Client: How can a nanobody grip a mostly helical surface where greasy side chains sit among charges of both signs? My target is a HIT family protein from Fastidiosibacteraceae.

Target sequence: MTAFVLDKRLADSSSLIKDLGDVQLRLSNNALVTWFLIVPKVSVIEWFELDLEMQLRLNALINTLSRFLKEDLHVDKVNVATIGNVVSQMHIHVIGRKKDDFCWPDVVWGKSESQAYEAHQKDDLISSLLTLI

Starting nanobody: EVQLVESGGGVVQPGGSLRLSCAASGFPLSLYPMYWYRQAAGIERELIASINVLGDAEYVDSVKGRFTISRDNSENTMYLQMNSLRAEDTGLYYCASPGGRSYRERSRSILYWGQGTLVTVSS

Folding the sequences together gives this model.
């Protein structure tokens, strides 16, 4: 059994929402947009290298997070991507975008602006989401 | 409109088996947690099995190893396979989910419920 070690850069830039066994669901520390990270506990780095069972499990989670963003948080768009140019460990971004957010219509990747969550803000967000997973 | 409809209840002898179904309409059940509860006479409803959005199941100790929760996403239906039934399993069985509510109507503490299906285990 291969031990999984979360990349330090992902660990330092995000907070754990829930460990789902073979997947970690995390919240980026940057509160400027609602930014989820899904980290499957795998050693492969590309989406196409994932086995089909894992792809299906990740798809279900992406869809639940996307509905939460649209229906509960009323975002204008959901952005879903795998990038990996800096941190190659497999992770999926699911991000809520509003037309008045800090960089609309630009993508958020590569932006230096950040803002910390207030504790109650983060706790409320996580608690609401946990009822849906 | 969200509906949850249970079926498959009936009378069975101890040691027997039943398969309960929960047909969902108005939301895709695969994208929300789903629950089975049961209510014996004179007792509050108790959660007995759950399945999360990844398809992982959890059970209370009293049914673990005897009951299996599963779902068929193409039929938008959840199941509870109940084996080795005992007299104490007698009760009304409900499926429930927080899913399918519009955001304006949703509360974390409120679930959608089915009507229940009766399971009677007796000789």

Consultant: It has to cover nonpolar surface while leaving charged groups with water or a partner. All the structures and binding effects we discuss come from computation, not experiment. We compare each variant with the parent, the best design up to that point, and number residues sequentially along each chain, without an antibody scheme.

Client: Binder N52, in CDR2, only grazes target L20 and I133. Is it true that N52F and the parent should bind about equally?

Consultant: False; the variant is predicted to bind far worse. It has no reliable docked arrangement, so I can only infer that the ring is too bulky for this spot.

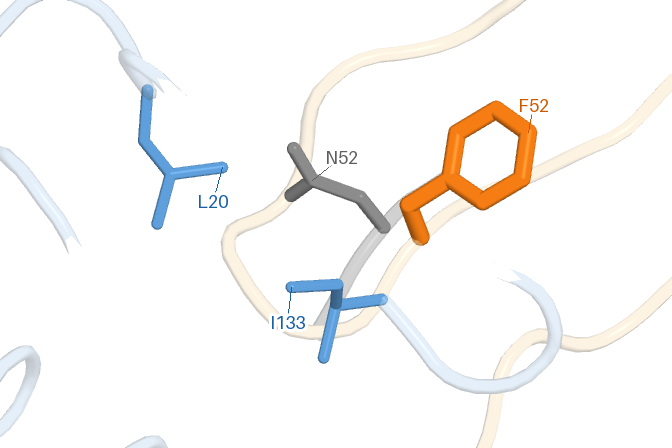
N52F beside target L20 and I133, with the old side chain gray, the new one orange and target residues blue. Throughout, dashed lines are the polar contacts of just the one model drawn; the text follows the consensus of the predictions, so the two can differ.

Client: Binder P33, in CDR1, rests against target L132. Would P33A bind better or worse?

Consultant: Neither; the prediction is about the same, so proline stays. Alanine makes a backbone-to-backbone hydrogen bond with target L132, which may offset the loss of the ring's packing.

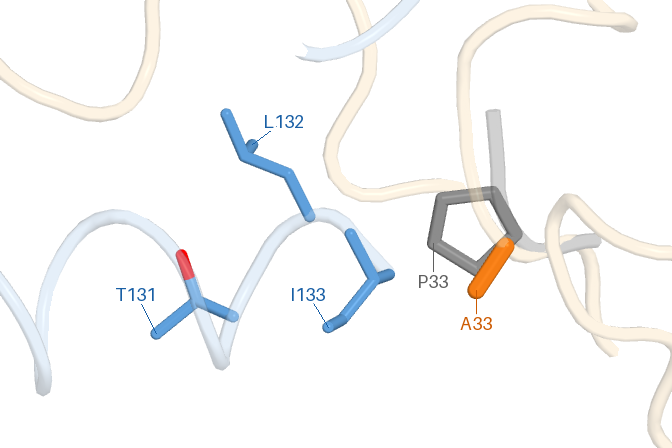
P33A with target T131, L132 and I133.

Client: Binder S107, in CDR3, has no lasting contact with the target. Does S107P improve binding?

Consultant: No, modelled binding is about the same, and we keep serine. Proline doesn't engage the target either, and restricting the backbone here seems to bring no advantage.

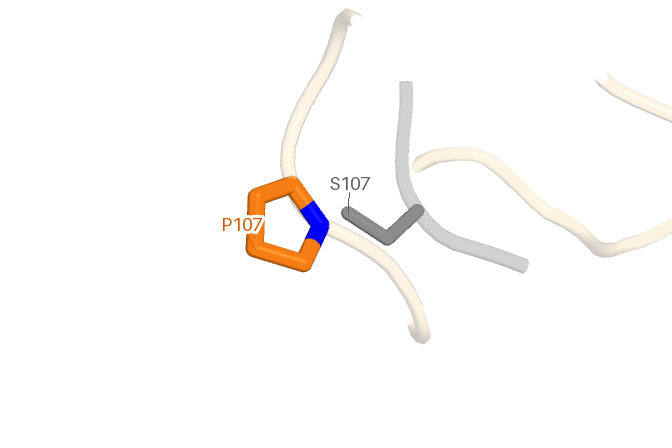
S107P, with no target residue near enough to draw.

Client: Binder L31, in CDR1, lies against target N63 and R67, and its backbone hydrogen-bonds to target T64. How do you rate L31R?

Consultant: Highly beneficial, by the prediction, and it becomes the parent. The arginine packs against target R67 despite their shared positive charge. Elsewhere, binder P33 gains contact with target T131, binder V53 forms a backbone hydrogen bond with target I133, and binder Y103 bonds to the backbone of target L125. Binder P28 loses touch with target R67. Arginines can stack their flat ends together, but the benefit may also come from the whole nanobody settling differently.

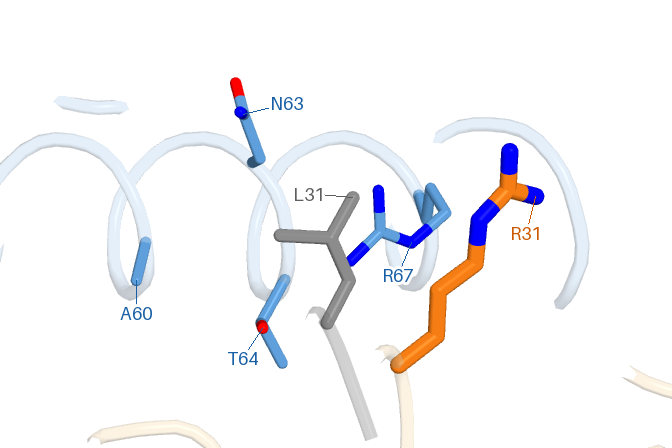
L31R with target A60, N63, T64 and R67.

Client: Binder D56, in CDR2, forms a salt bridge with target R57. With D56W, is binding tightened or loosened?

Consultant: Greatly loosened in the model, with no trustworthy placement of the nanobody. Tryptophan removes the negative charge and adds a large ring, and either could be responsible. Aspartate stays.

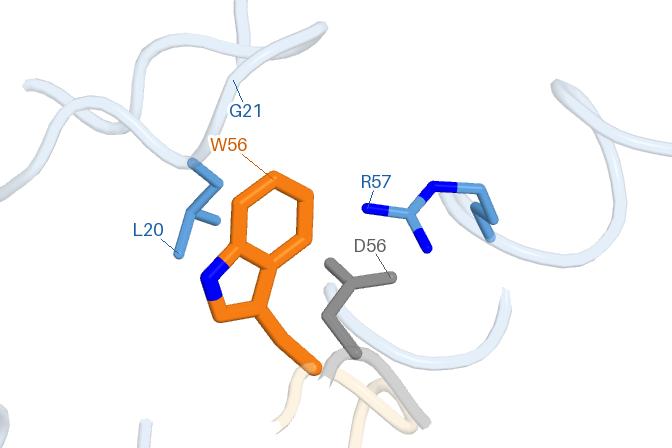
D56W with target L20, G21 and R57.

Client: Binder S109, in CDR3, makes no consistent target contact. Suppose I claim that S109G binds about as well as the parent. True or false?

Consultant: False; it is predicted to bind better, so we carry it forward. Glycine makes no consistent contact either, while binder P98 loses its packing with target T131, and binder Y103 loses its packing and hydrogen bond with target L125. These contacts don't explain the gain. Perhaps glycine lets the loop adopt a less strained shape.

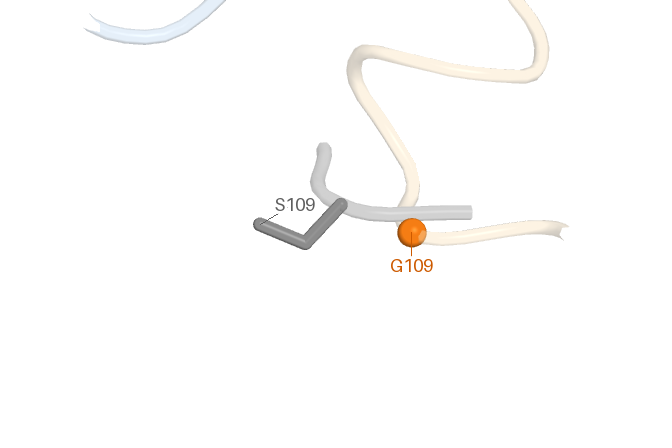
S109G, with no target residue within drawing range.

Client: In this parent, binder S107 just brushes target S128. Would S107L bind better or worse?

Consultant: Better, the model says, and it is the new parent. Leucine settles against target D124, S127 and S128, and binder R106 gains a hydrogen bond to target S128. Leucine probably reaches a stretch of helix that serine and proline leave uncovered. Even polar residues offer carbon atoms to pack against.

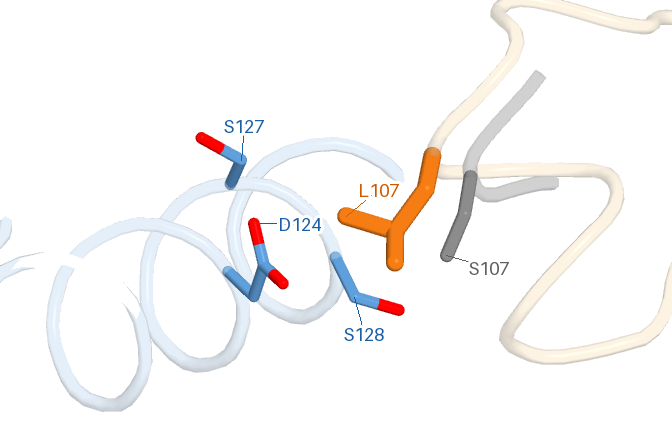
S107L with target D124, S127 and S128.

Client: Binder R31 still leans on target R67, positive beside positive. Does going back with R31L improve binding?

Consultant: No, predicted binding is far worse. Leucine contacts target N63 and R67, and binder Y103 gains a hydrogen bond to the backbone of target D124. The contacts offer no clear reason for the loss, but arginine is now favored over leucine in two backgrounds, and it stays.

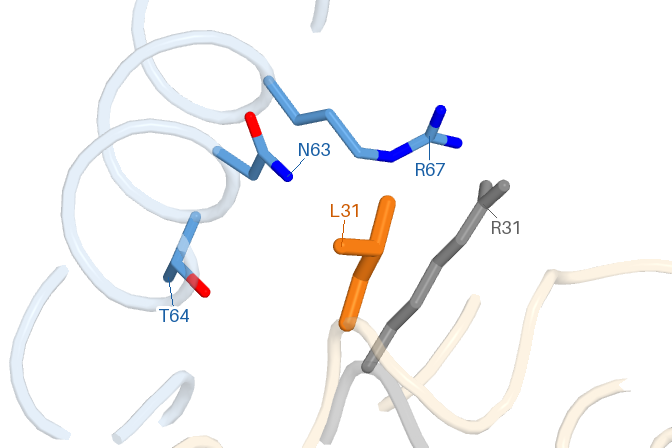
R31L with target N63, T64 and R67.

Client: Binder V53, in CDR2, nestles against target I133, and their backbones share a hydrogen bond. What is your rating of V53W?

Consultant: Very harmful, as computed. Tryptophan touches target L20, L61, T64 and I133 and hydrogen-bonds to T64, but the backbone bond is gone. Its bulk may push the two main chains out of register, a cost the extra contacts apparently cannot repay.

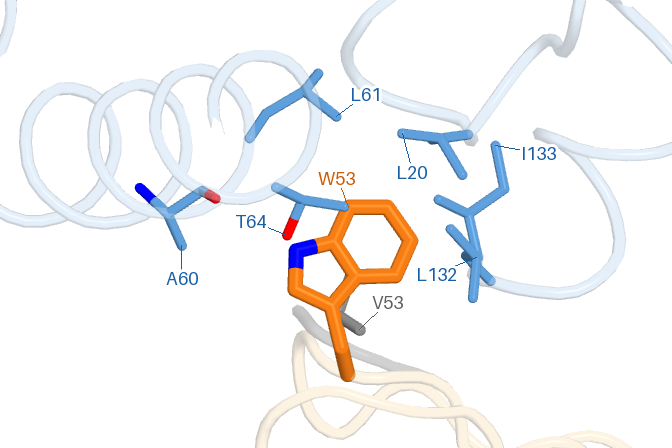
V53W with target L20, A60, L61, T64, L132 and I133.

Client: Binder N52 still only skims target L20 and I133. Does N52W tighten or loosen binding?

Consultant: It is predicted to loosen it sharply. Tryptophan lies against target I133, but binder P33 and V53 both lose their packing with that residue. The ring seems to make its contact at its neighbors' expense.

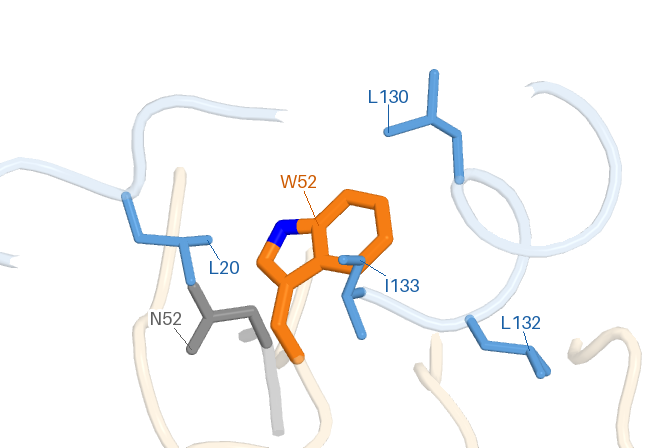
N52W with target L20, L130, L132 and I133.

Client: N52I replaces the same light contact with a smaller, nonaromatic hydrophobe. It binds about like the parent: true or false?

Consultant: False; expected binding is far weaker. Isoleucine also meets target I133, and binder V53 again loses its packing there. With phenylalanine, tryptophan and isoleucine all faring badly, I infer that this position suits a small polar residue. We keep asparagine.

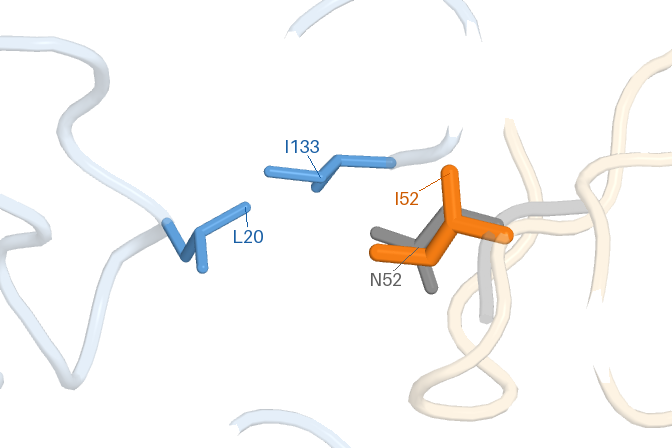
N52I with target L20 and I133.

Client: Binder Y103, in CDR3, sits against target F68, D72 and S128. Would Y103F bind better or worse than the parent?

Consultant: Neither; the two are predicted to be about level, and tyrosine stays. Phenylalanine keeps those contacts, adds target L73 and hydrogen-bonds through its backbone to target S128. The ring probably does the work, with the hydroxyl dispensable.

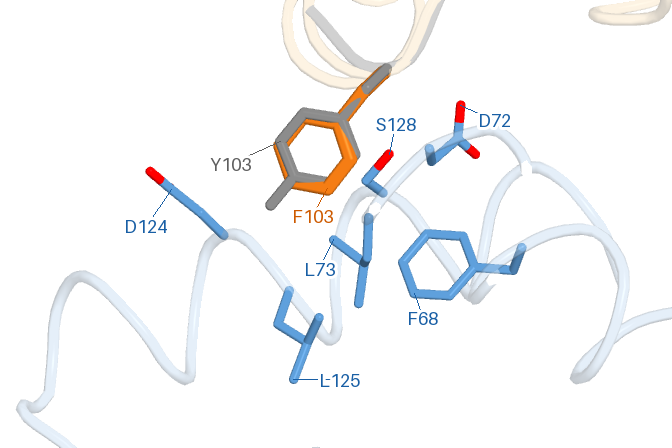
Y103F with target F68, D72, L73, D124, L125 and S128.

Client: Binder V53 holds target I133 through both side chain and backbone. Is binding better with the polar substitution V53N?

Consultant: No, it is modelled as worse, though by less than with tryptophan. Asparagine hydrogen-bonds to target T64 and the backbone of target L132, but gives up both interactions with target I133. The new bonds may do little more than replace those it had with water.

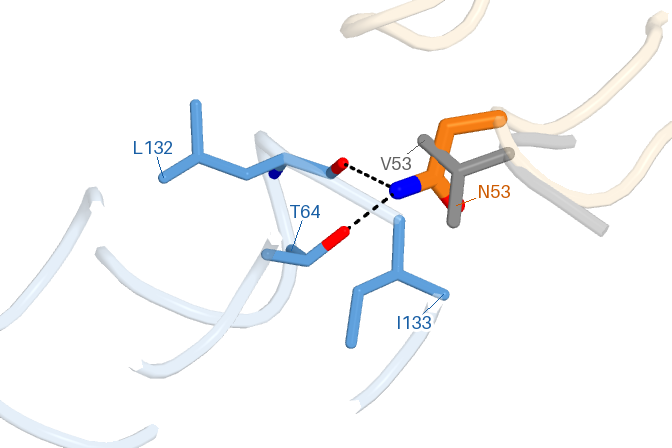
V53N with target T64, L132 and I133.

Client: In the current parent, binder P33 fits against target T131, L132 and I133. How would you rate P33L?

Consultant: Strongly harmful to predicted binding. Leucine touches the same residues, but binder L54 loses contact with target L61. A longer side chain may prop the surfaces apart enough to disturb CDR2.

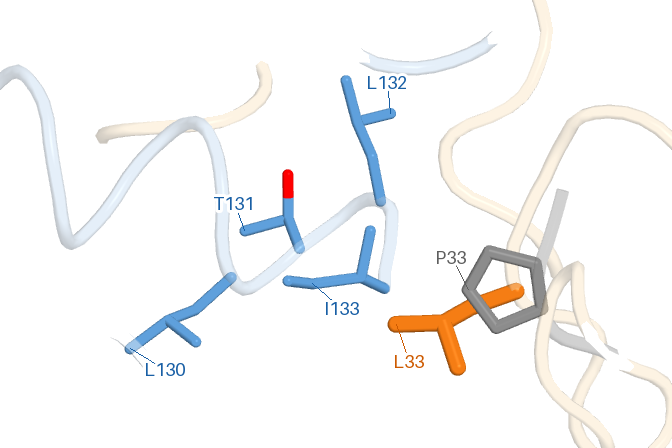
P33L with target L130, T131, L132 and I133.

Client: P33V puts something shorter than leucine where proline meets those same target residues. Tighter or looser?

Consultant: Much looser, according to the model. Valine makes only glancing contact with target T131, L132 and I133. Since alanine is tolerated in the starting design, the trouble may be the branched shape more than the loss of proline itself, though the parents differ.

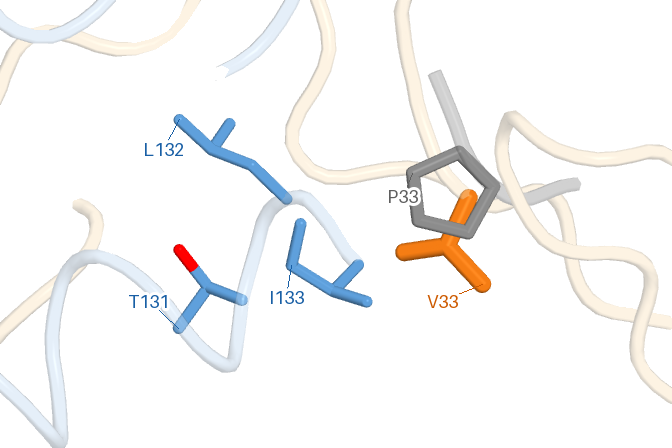
P33V with target T131, L132 and I133.

Client: P33F offers that stretch of target an aromatic ring in place of proline's. Is it fair to say binding stays about equal?

Consultant: No, it is predicted to be far worse, and no convincing bound arrangement emerges. There are no dependable contacts to read, but a cramped site would fit the other substitutions here. Proline remains.

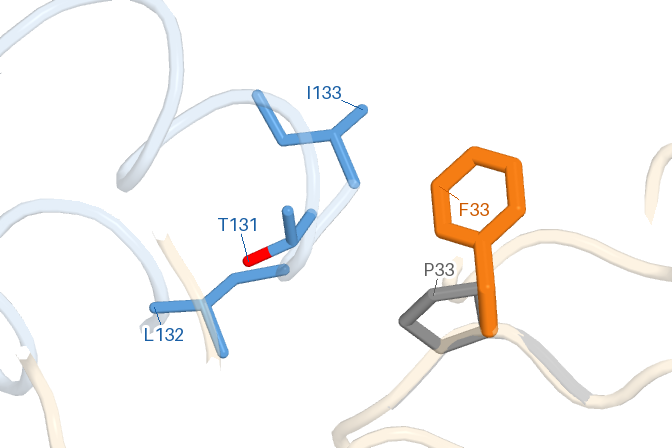
P33F laid onto the parent's pose, with target T131, L132 and I133.

Client: Would V53Y bind better or worse, given binder V53's packing and backbone bond with target I133?

Consultant: Far worse, by the computation, so valine stays. Tyrosine contacts target A60, L61 and I133 without the backbone bond. Binder P98 gains contact with target T131, while binder L54 loses target L61. As with tryptophan, a large ring seems to disrupt the seating of CDR2.

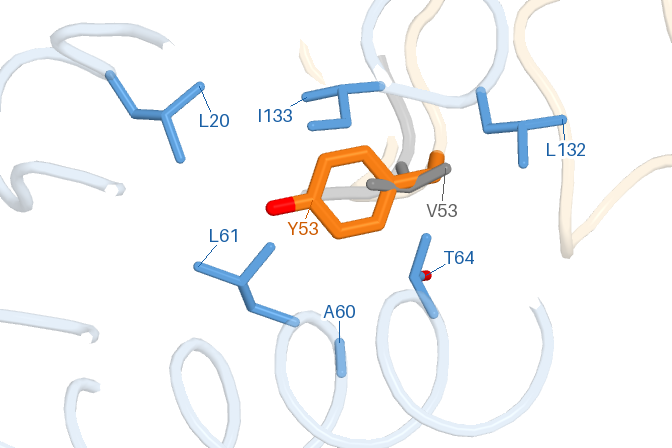
V53Y with target L20, A60, L61, T64, L132 and I133.

Client: Binder R106, in CDR3, forms a salt bridge with target D72, hydrogen-bonds to target S128 and T131, and lies along target T131 and L132. With R106L, does binding tighten or loosen?

Consultant: It is expected to loosen greatly, and the model cannot place the nanobody with any certainty. Leucine can supply neither the charge nor the side-chain hydrogen bonds, which probably accounts for the loss.

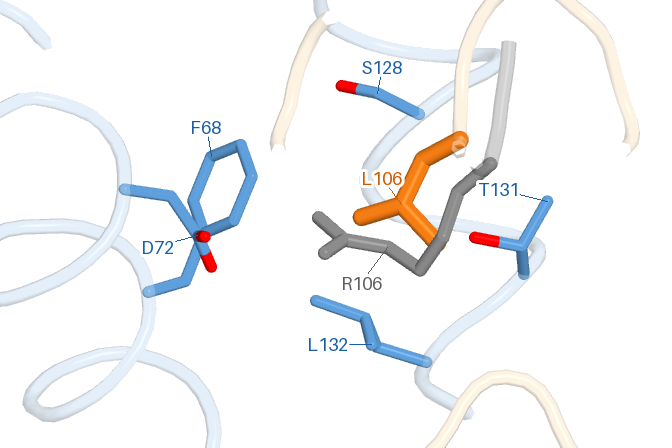
R106L with target F68, D72, S128, T131 and L132.

Client: Which design ranks best overall?

Consultant: The one carrying L31R+S107L+S109G. It is predicted to bind far better than the start, and its interface is modelled with confidence.

Its sequence: EVQLVESGGGVVQPGGSLRLSCAASGFPLSRYPMYWYRQAAGIERELIASINVLGDAEYVDSVKGRFTISRDNSENTMYLQMNSLRAEDTGLYYCASPGGRSYRERLRGILYWGQGTLVTVSS

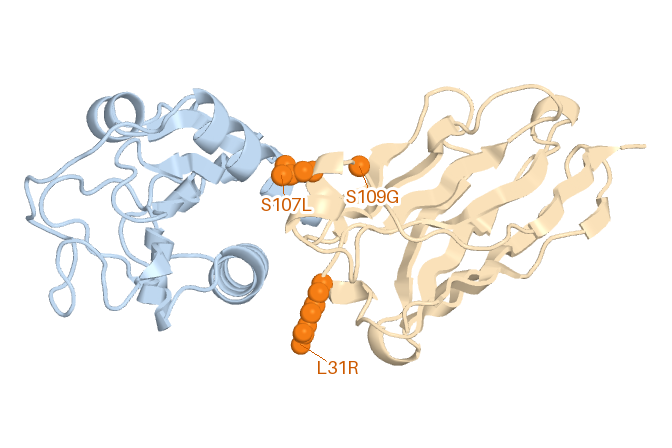
The whole final complex, with the target pale blue, the binder pale orange and the side chains that differ from the start as orange spheres.

Client: So what does this target want from a binder?

Consultant: The predictions favor a close fit around the end of the target chain, T131 to I133. On the binder, that means a compact proline at 33, a small polar asparagine at 52, and valine at 53 with its backbone bond to target I133. Binder Y32 and L54 add packing, though no variant tests them.

They also favor keeping the charge pairs, binder D56 with target R57 and binder R106 with target D72. Binder position 31 does better with arginine than leucine, despite the nearby positive charge. In CDR3, they favor leucine at 107 and glycine at 109, and accept either tyrosine or phenylalanine at 103.

They argue against large hydrophobes at binder position 52, aromatic rings or asparagine at 53, branched or bulky side chains at 33, and trading either salt bridge for a greasy residue. At this site, an added contact tends to be a poor bargain when it displaces one that already fits.